The target is a JAB domain-containing protein from Actinomycetota.

Target sequence: MDLFAAIREAMISHARRCLPEEACGLLAFDGAGALRRAYCLANADHSATGFTVDPDDHFRVLGDAETRGWTVGGVFHSHPVSAATPSRTDIARSLDPTWLHVIVGLVDTDVPDVRGWRITDGEATEEPLVLVPPIASPEEKGGA

Starting antibody Fv, numbered sequentially along each chain: VH: QVQLQQWGAGLLKPSETLSLTCGVYGESLSGHHWSWVRQPPGKRLEWIGEIRNGGYTLYHPSLKSRVTISLDMSKNQFSLNLTSVTAADTAVYFCARIDISFTDPSGPWGQGTLVTVSS VL: DIQMTQSPSFVSASVGDRVTITCRASQGVDDLLAWYQQKPGKAPKLVIYAVDNLQSGVPSRFSGSGSGTEFTLTISSLQPEDFATYYCQHSLGHISFGQGTKLEIK

Backbone model:
């Protein structure tokens, strides 16, 4: 899965700013399956050890994604003090095996660890994330 | 309706410590990011830093060595201390709620306090 | 640090005009981009958040657009109360504001 630098940095920034609580948000994909946006959201639990996306926020994200022709098909959250691997709770709460799960690990806040996962039948399998370099200006675009 | 009111001394001498307090009315400090922002005369808005639940802070690197932002949960207040002020610290200082959530828009802001550092 | 550059720095316009203000970031900021209006002696007011979402109570003549490193604020038909200074803001890492665009009556 390609991960654009701006999206990676947005998730890391949100995760750092939510410390000591878990950060969370939703991921939207275009028709080609490319990750286009991380929607940074409030953690309704206000907890260092769990997260909940407010249903009203989820509804607002669905509406915004629809206007852009995108599908919400993933979730991200942070682990303030543990590795960027799904916990037993993360696995148990997964309802859709087609969703991408991204975890931002902040064991070392200066060297964040960002990993992708698919959760199927109670089993987590890593989805490798491949960093795509940042967009610096319009003249640096390589085309459409 | 949520309101922020701020207070503190507006006239300082060089080397003194700037101290401002922001009272939050109509909601708890919990669950939000509370910022200090300043605006030197005729210049852009300059974010100083923020504080949130548990007293965790984030400061702009250019000010980090001189800035302390604190919470008082019992009074529902947060404060700014900026040490070793110079004339360059003369500005209007605002407290504000600035959340980074897609669905939780920023605001409100305090009324602003002009702080003048005499030469 | 992400540099935010607004253009133009100054606009002279008449009531009823359409105005576009541009904000350029030195690197991509995802959707973490907001626009504020500030009148003299007042605190800034949020106009647009998340690139193109209108803040509650802001008139529909205001709109935002953009992606990547380039964003715009548009006012489709200026009203007397719209003459102010406008700032873009990013929230990627440390919060930072553009230098402002002063919109004055012609």
């Amino acid at each position: 899965m390609d991960l654009f630098a701006a999206i990676r940095e947005a998730m890391i920034s949100h995760a750092r700013r939510c410390l000591p609580e878990e950060a969370c948000g939703l991921l939207a994909f275009d028709g080609a399956g490319a990750l286009r946006r991380a929607y940074c959201l409030a953690n309704a639990d206000h907890s260092a050890t769990g997260f909940t996306v407010d249903p009203d926020d989820h509804f607002r994200v669905l509406g915004d994604a629809e206007t852009r022709g995108w599908t919400v098909g993933g979730v991200f959250h942070s682990h303030p003090v543990s590795a960027a691997t799904p916990s037993r709770t993360d696995i148990a709460r997964s309802l859709d095996p087609t969703w991408l799960h991204v975890i931002v690990g902040l064991v070392d806040t200066d060297v964040p660890d960002v990993r992708g996962w698919r959760i199927t039948d109670g089993e987590a399998t890593e989805e490798p994330l491949v960093l795509v370099p940042p967009i610096a200006s319009p003249e640096e675009k390589g085309g459409a | 309706q949520v309101q922020l009111q701020q207070w503190g001394a507006g006239l300082l001498k060089p080397s003194e410590t700037l101290s401002l307090t922001c009272g939050v009315y109509g909601e708890s400090l919990s669950g939000h990011h509370w910022s200090w922002v300043r605006q030197p005369p005729g210049k852009r808005l300059e974010w100083i830093g923020e504080i949130r639940n548990g007293g965790y802070t984030l400061y702009h690197p250019s000010l980090k060595s001189r800035v302390t932002i604190s919470l008082d949960m019992s009074k529902n207040q947060f404060s700014l201390n900026l040490t070793s002020v110079t004339a360059a610290d003369t500005a209007v200082y605002f407290c504000a709620r600035i959340d980074i959530s897609f669905t939780d828009p920023s605001g409100p802001w305090g009324q602003g306090t002009l702080v003048t550092v005499s030469s | 640090d992400i540099q935010m550059t607004q253009s133009p720095s100054f606009v002279s316009a008449s009531v009823g005009d359409r105005v576009t203000i541009t904000c350029r970031a030195s690197q991509g900021v995802d959707d973490l981009l907001a626009w504020y209006q500030q009148k003299p002696g007042k605190a800034p007011k949020l106009v647009i958040y998340a690139v193109d979402n209108l803040q509650s109570g802001v008139p529909s003549r205001f709109s935002g657009s953009g992606s990547g490193t380039e964003f715009t604020l548009t006012i489709s038909s200026l009203q007397p109360e719209d003459f102010a200074t406008y700032y873009c803001q990013h929230s990627l890492g440390h919060i930072s504001f553009g230098q402002g665009t002063k919109l004055e009556i012609k």

Every structure here is computed, and every gain, loss or tie is an estimate rather than a measurement.

We begin with heavy-chain p.Tyr56Leu and light-chain p.Gly93Asp, which together are predicted to diminish binding. In CDR-H2, leucine keeps tyrosine's contacts with the target's Leu19 and Pro20. In CDR-L3, aspartate keeps the backbone hydrogen bond to target Ser13 but brings a negative charge near target Glu9. Repulsion may contribute, though we cannot separate the substitutions.

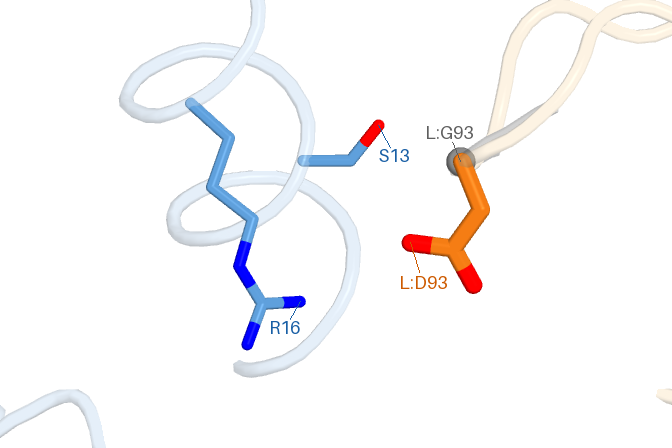
Light-chain p.Gly93Asp with target Ser13 and Arg16, showing the old side chain in gray, the new in orange and the target's residues in blue. Only one of the repeated predictions is pictured each time, with dashes for its possible hydrogen bonds; a bond that most other predictions lack is treated as absent in the text.

Heavy-chain p.Ile100Leu, in CDR-H3, is predicted to bind far more tightly. Both side chains rest against Arg17 on a target helix, but now the backbones of heavy-chain Asp99 and Thr103 hydrogen-bond to target Arg17 and Arg60, respectively. Moving the side-chain branch away from the backbone may let the loop settle differently. This mutant becomes the parent.

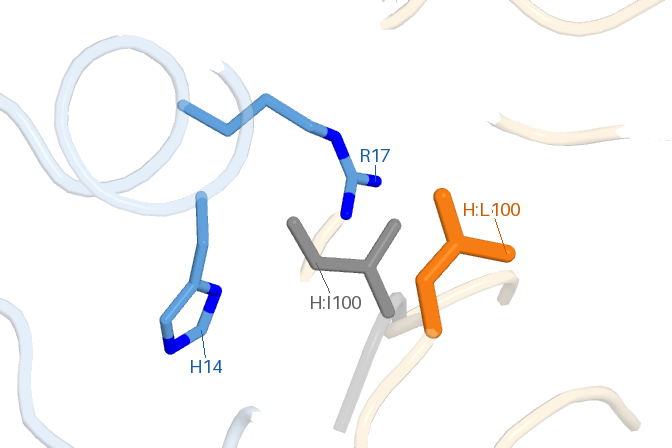
Heavy-chain p.Ile100Leu with target His14 and Arg17.

Next door, heavy-chain p.Ser101Phe scores far below the parent. Serine touches target Leu41; phenylalanine reaches Tyr39 as well, but the antibody docks differently. Perhaps this parent cannot accommodate the ring in its original orientation.

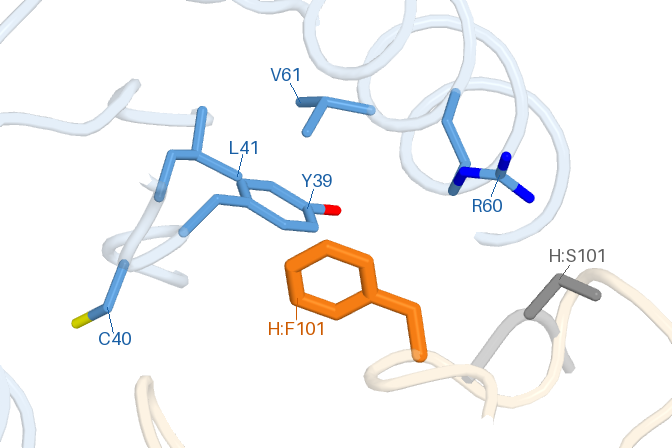
Heavy-chain p.Ser101Phe with target Tyr39, Leu41 and Arg60, the old binder overlaid on the new pose.

Pair heavy-chain p.Tyr56Arg with heavy-chain p.Ser101Phe, and the mutant is much less likely to bind, by the model. The original residues touch target Leu19, Pro20 and Leu41, but the mutant cannot be placed reliably, so we have no new contacts to read.

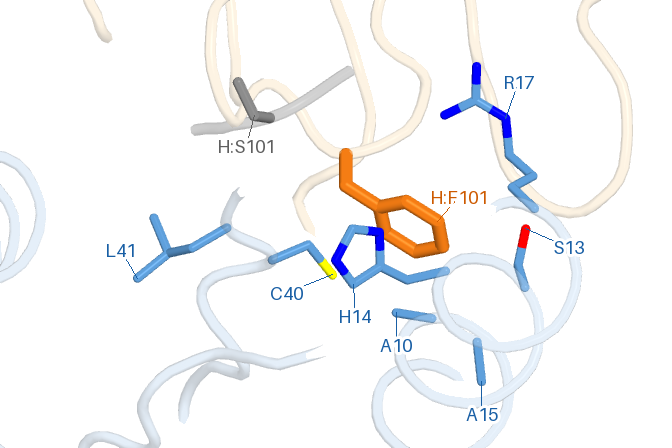
Heavy-chain p.Ser101Phe with target His14, Arg17 and Leu41, overlaid on the parent's pose.

Heavy-chain p.Ser101Phe with light-chain p.Gly93Asn is predicted to bind far more weakly. The docking is too uncertain to say what becomes of the contacts with target Leu41 and Ser13. Phenylalanine alone is already costly on this parent, so we learn little about asparagine.

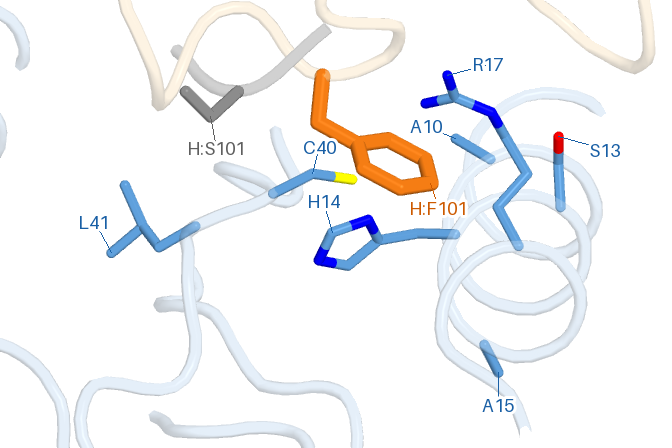
Heavy-chain p.Ser101Phe with target Ser13, His14 and Leu41, overlaid on the parent's pose.

Heavy-chain p.Gly54Arg and p.Thr103Gly together score far below the parent. Gly54, in CDR-H2, has no lasting target contact, whereas Thr103 hydrogen-bonds to target Asp57 and lies against Arg60. Glycine removes that side chain and may loosen CDR-H3, but with paired substitutions and no dependable structure, this is conjecture.

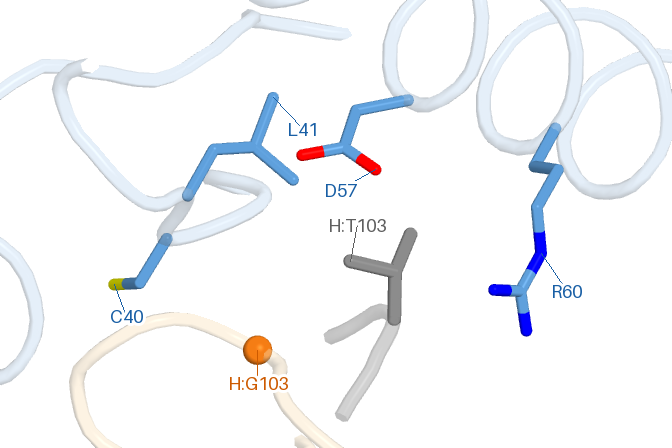
Heavy-chain p.Thr103Gly with target Asp57 and Arg60, overlaid on the parent's pose.

In CDR-L1, light-chain p.Asp30His leaves predicted binding about unchanged. Aspartate touches target Ala6; histidine also reaches Ile7, Ala10 and Arg37 and hydrogen-bonds to the Ala38 backbone. Broader contact need not improve a prediction, and we keep the parent.

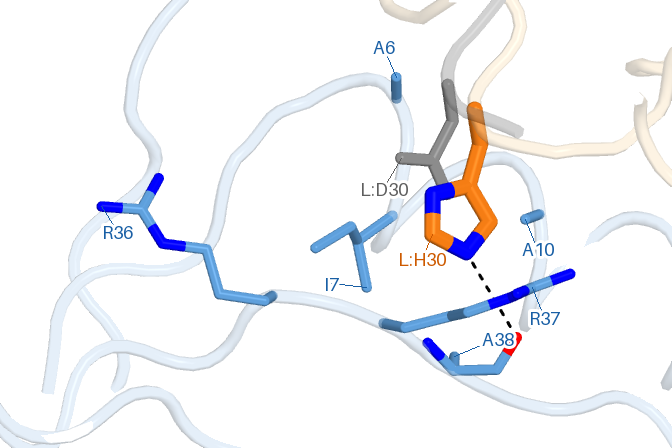
Light-chain p.Asp30His with target Ala6, Ile7, Ala10, Arg37 and Ala38.

Light-chain p.Leu92Tyr, in CDR-L3, is predicted to diminish binding sharply. Leucine lies against the target's helical Glu9 and Ala10, while tyrosine keeps only Glu9. The antibody shifts, and light-chain Leu32 also leaves target Ala10. The ring is probably too bulky here.

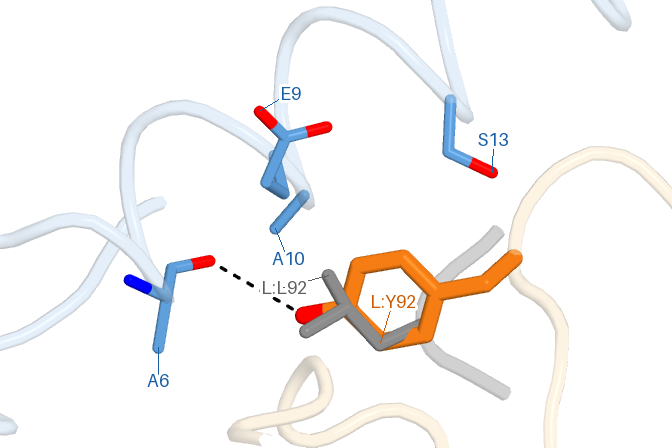
Light-chain p.Leu92Tyr with target Glu9 and Ala10.

On its own, heavy-chain p.Tyr56Arg is much less likely to bind, by the model. Tyrosine covers Leu19 and Pro20 in a target loop, and arginine retains only Leu19. In this parent, a flexible, charged side chain seems a poor cover for that nonpolar patch.

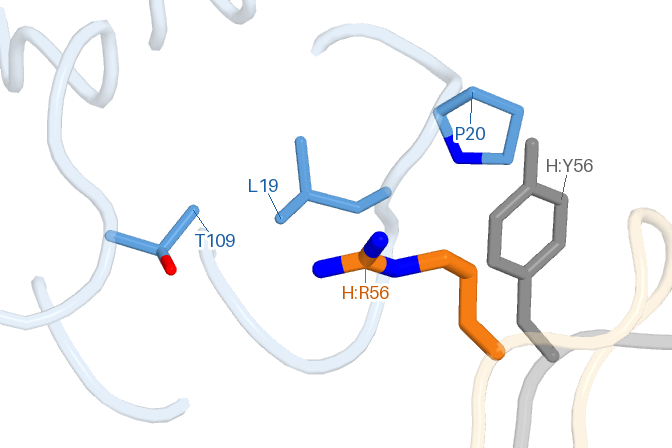
Heavy-chain p.Tyr56Arg with target Leu19 and Pro20.

Light-chain p.Gly93Thr scores level with the parent. Threonine only grazes target Ser13, losing glycine's backbone hydrogen bond, but light-chain Leu92 takes over that bond and reaches target Ala6. The exchange may even out, and the parent stays.

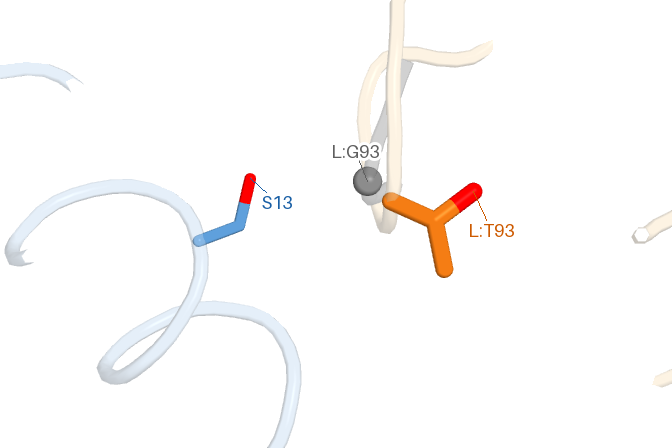
Light-chain p.Gly93Thr with target Ser13.

Now combine heavy-chain p.Ser101Phe with light-chain p.Asp30His: the pair is predicted to boost binding. Phenylalanine extends serine's contact with target Leu41 to His14 and Ala42, a plausible seat for an aromatic ring. Histidine keeps target Ala6, adds Ile7 and hydrogen-bonds to the backbone of Arg36, on a strand. Neither helps alone, so histidine may steady an orientation in which the phenylalanine fits. We carry both forward as the new parent.

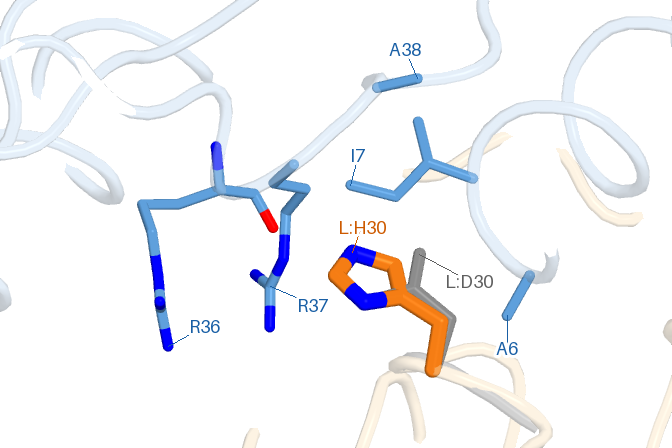
Light-chain p.Asp30His with target Ala6, Ile7 and Arg36.

Heavy-chain p.Phe102Asp, in CDR-H3, is predicted to bind more weakly. Phenylalanine lies against target Tyr39 and Asp64 and pairs backbones with Cys40. Aspartate keeps the Tyr39 and Cys40 contacts and gains a salt bridge to target Arg37, but loses Asp64. The antibody shifts, costing light-chain His30 its hold on target Ile7 and Arg36. Apparently the salt bridge cannot replace the ring.

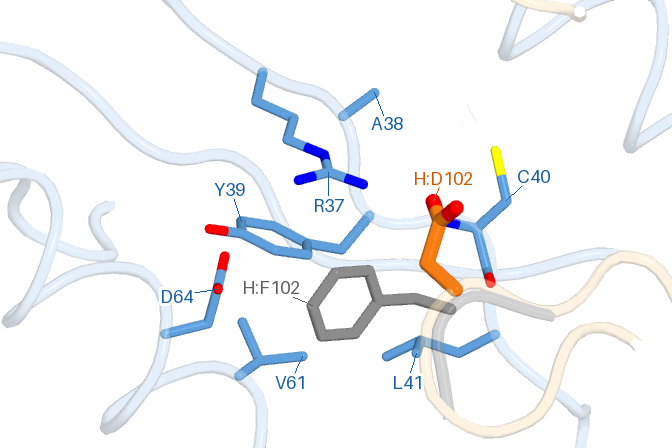
Heavy-chain p.Phe102Asp with target Arg37, Tyr39, Cys40 and Asp64.

With heavy-chain p.Tyr56Arg and p.Asp104Pro, the mutant falls far below the parent in the model. No trustworthy complex emerges. Tyr56 normally covers target Leu19 and Pro20, while Asp104 has no lasting target contact. Proline might distort CDR-H3, but its effect is not isolated.

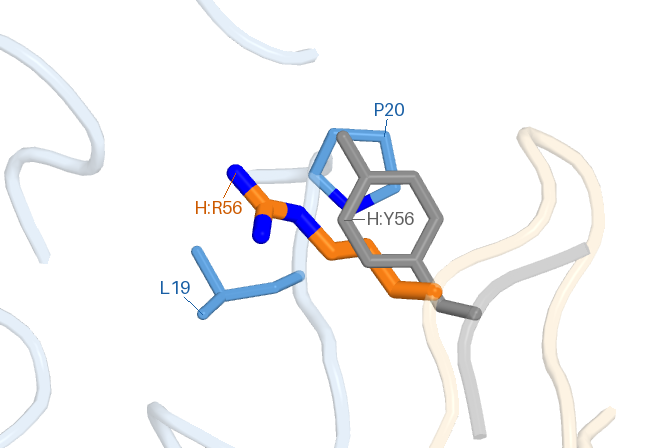
Heavy-chain p.Tyr56Arg with target Leu19 and Pro20.

Heavy-chain p.Asp104Pro with light-chain p.Gly93Asn is predicted to diminish binding greatly. Again the placement is unreliable, leaving the bond to target Ser13 in doubt. The shared proline is a suspect, since it restricts the backbone and removes a hydrogen-bond donor.

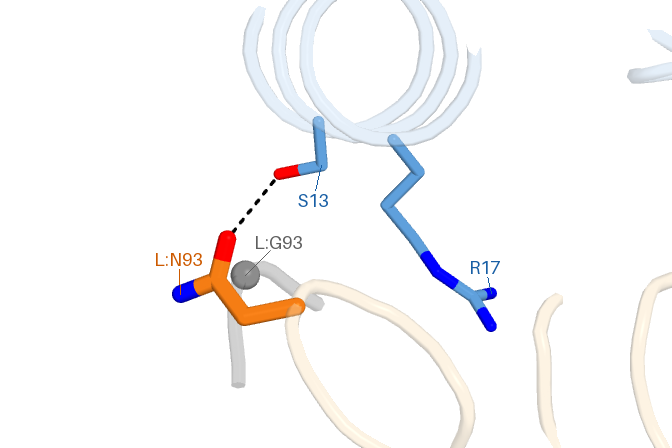
Light-chain p.Gly93Asn with target Ser13 and Arg17.

Heavy-chain p.Leu100Ile with light-chain p.His94Tyr scores about the same as the parent. Isoleucine still touches target Arg17, and neither residue at light-chain 94 steadily engages the target. Heavy-chain Ile98 and Asp99 lose their backbone bonds to Arg17, perhaps offset by new contacts from heavy-chain Phe102 to target Val61 and light-chain His30 to target Ala10 and Arg37. Leucine's advantage seems to depend on context. We keep the parent.

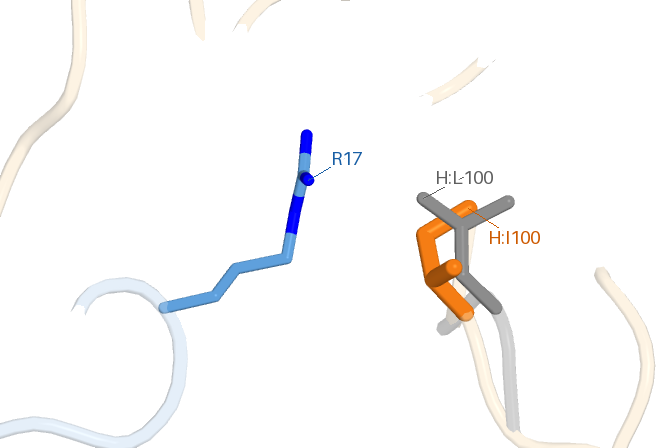
Heavy-chain p.Leu100Ile with target Arg17.

Heavy-chain p.Tyr56Arg with light-chain p.Gly93Asn makes little difference to predicted binding. Asparagine preserves the backbone bond to target Ser13. Arginine gives up target Pro20, keeps Leu19 and hydrogen-bonds to the Arg16 backbone. Heavy-chain Arg52 trades its contacts with target Arg16 and Arg17 for a salt bridge to Glu21. This rearrangement may explain why arginine is tolerated here, but the parent stands.

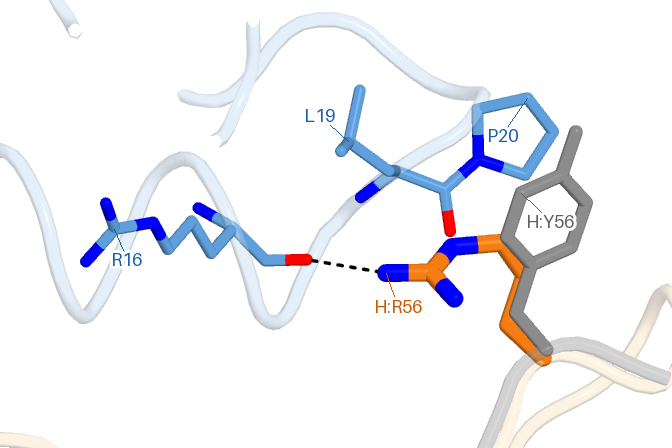
Heavy-chain p.Tyr56Arg with target Arg16, Leu19 and Pro20.

The best design therefore carries heavy-chain p.Ile100Leu and p.Ser101Phe with light-chain p.Asp30His. It is predicted to bind far more tightly than the starting antibody, with a confidently modelled interface.

Final sequence: VH: QVQLQQWGAGLLKPSETLSLTCGVYGESLSGHHWSWVRQPPGKRLEWIGEIRNGGYTLYHPSLKSRVTISLDMSKNQFSLNLTSVTAADTAVYFCARIDLFFTDPSGPWGQGTLVTVSS VL: DIQMTQSPSFVSASVGDRVTITCRASQGVHDLLAWYQQKPGKAPKLVIYAVDNLQSGVPSRFSGSGSGTEFTLTISSLQPEDFATYYCQHSLGHISFGQGTKLEIK

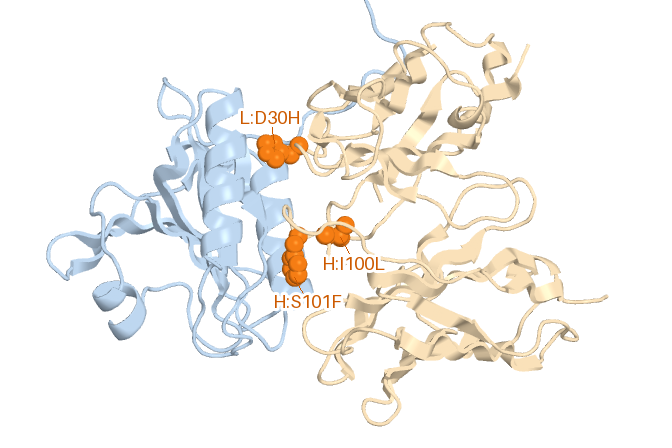
The final complex, with the target in pale blue, the binder in pale orange and side chains that differ from the start as orange spheres.

So what does this target want? The predictions favor surrounding its Arg17 with heavy-chain His33, Arg52 and Leu100, a salt bridge from heavy-chain Glu50, and backbone bonds from CDR-H3. They favor aromatic rings at heavy-chain 56, over target Leu19 and Pro20, and at heavy-chain 102, against target Tyr39. Heavy-chain Thr103 supplies a small hydrogen-bonding side chain for target Asp57. Phenylalanine at heavy-chain 101 is favored only alongside light-chain His30.

On the light chain, the modelled interface sets Leu32 and Leu92 against the target helix bearing Glu9 and Ala10, and Asp31 and Asp52 opposite target Arg37 and Arg68. Light-chain 93 can take glycine or a small, uncharged polar residue.

The predictions argue against tyrosine at light-chain 92, aspartate at heavy-chain 102 and arginine alone at heavy-chain 56. Less certainly, since they appear only in pairs, they discourage aspartate at light-chain 93, glycine at heavy-chain 103 and proline at heavy-chain 104.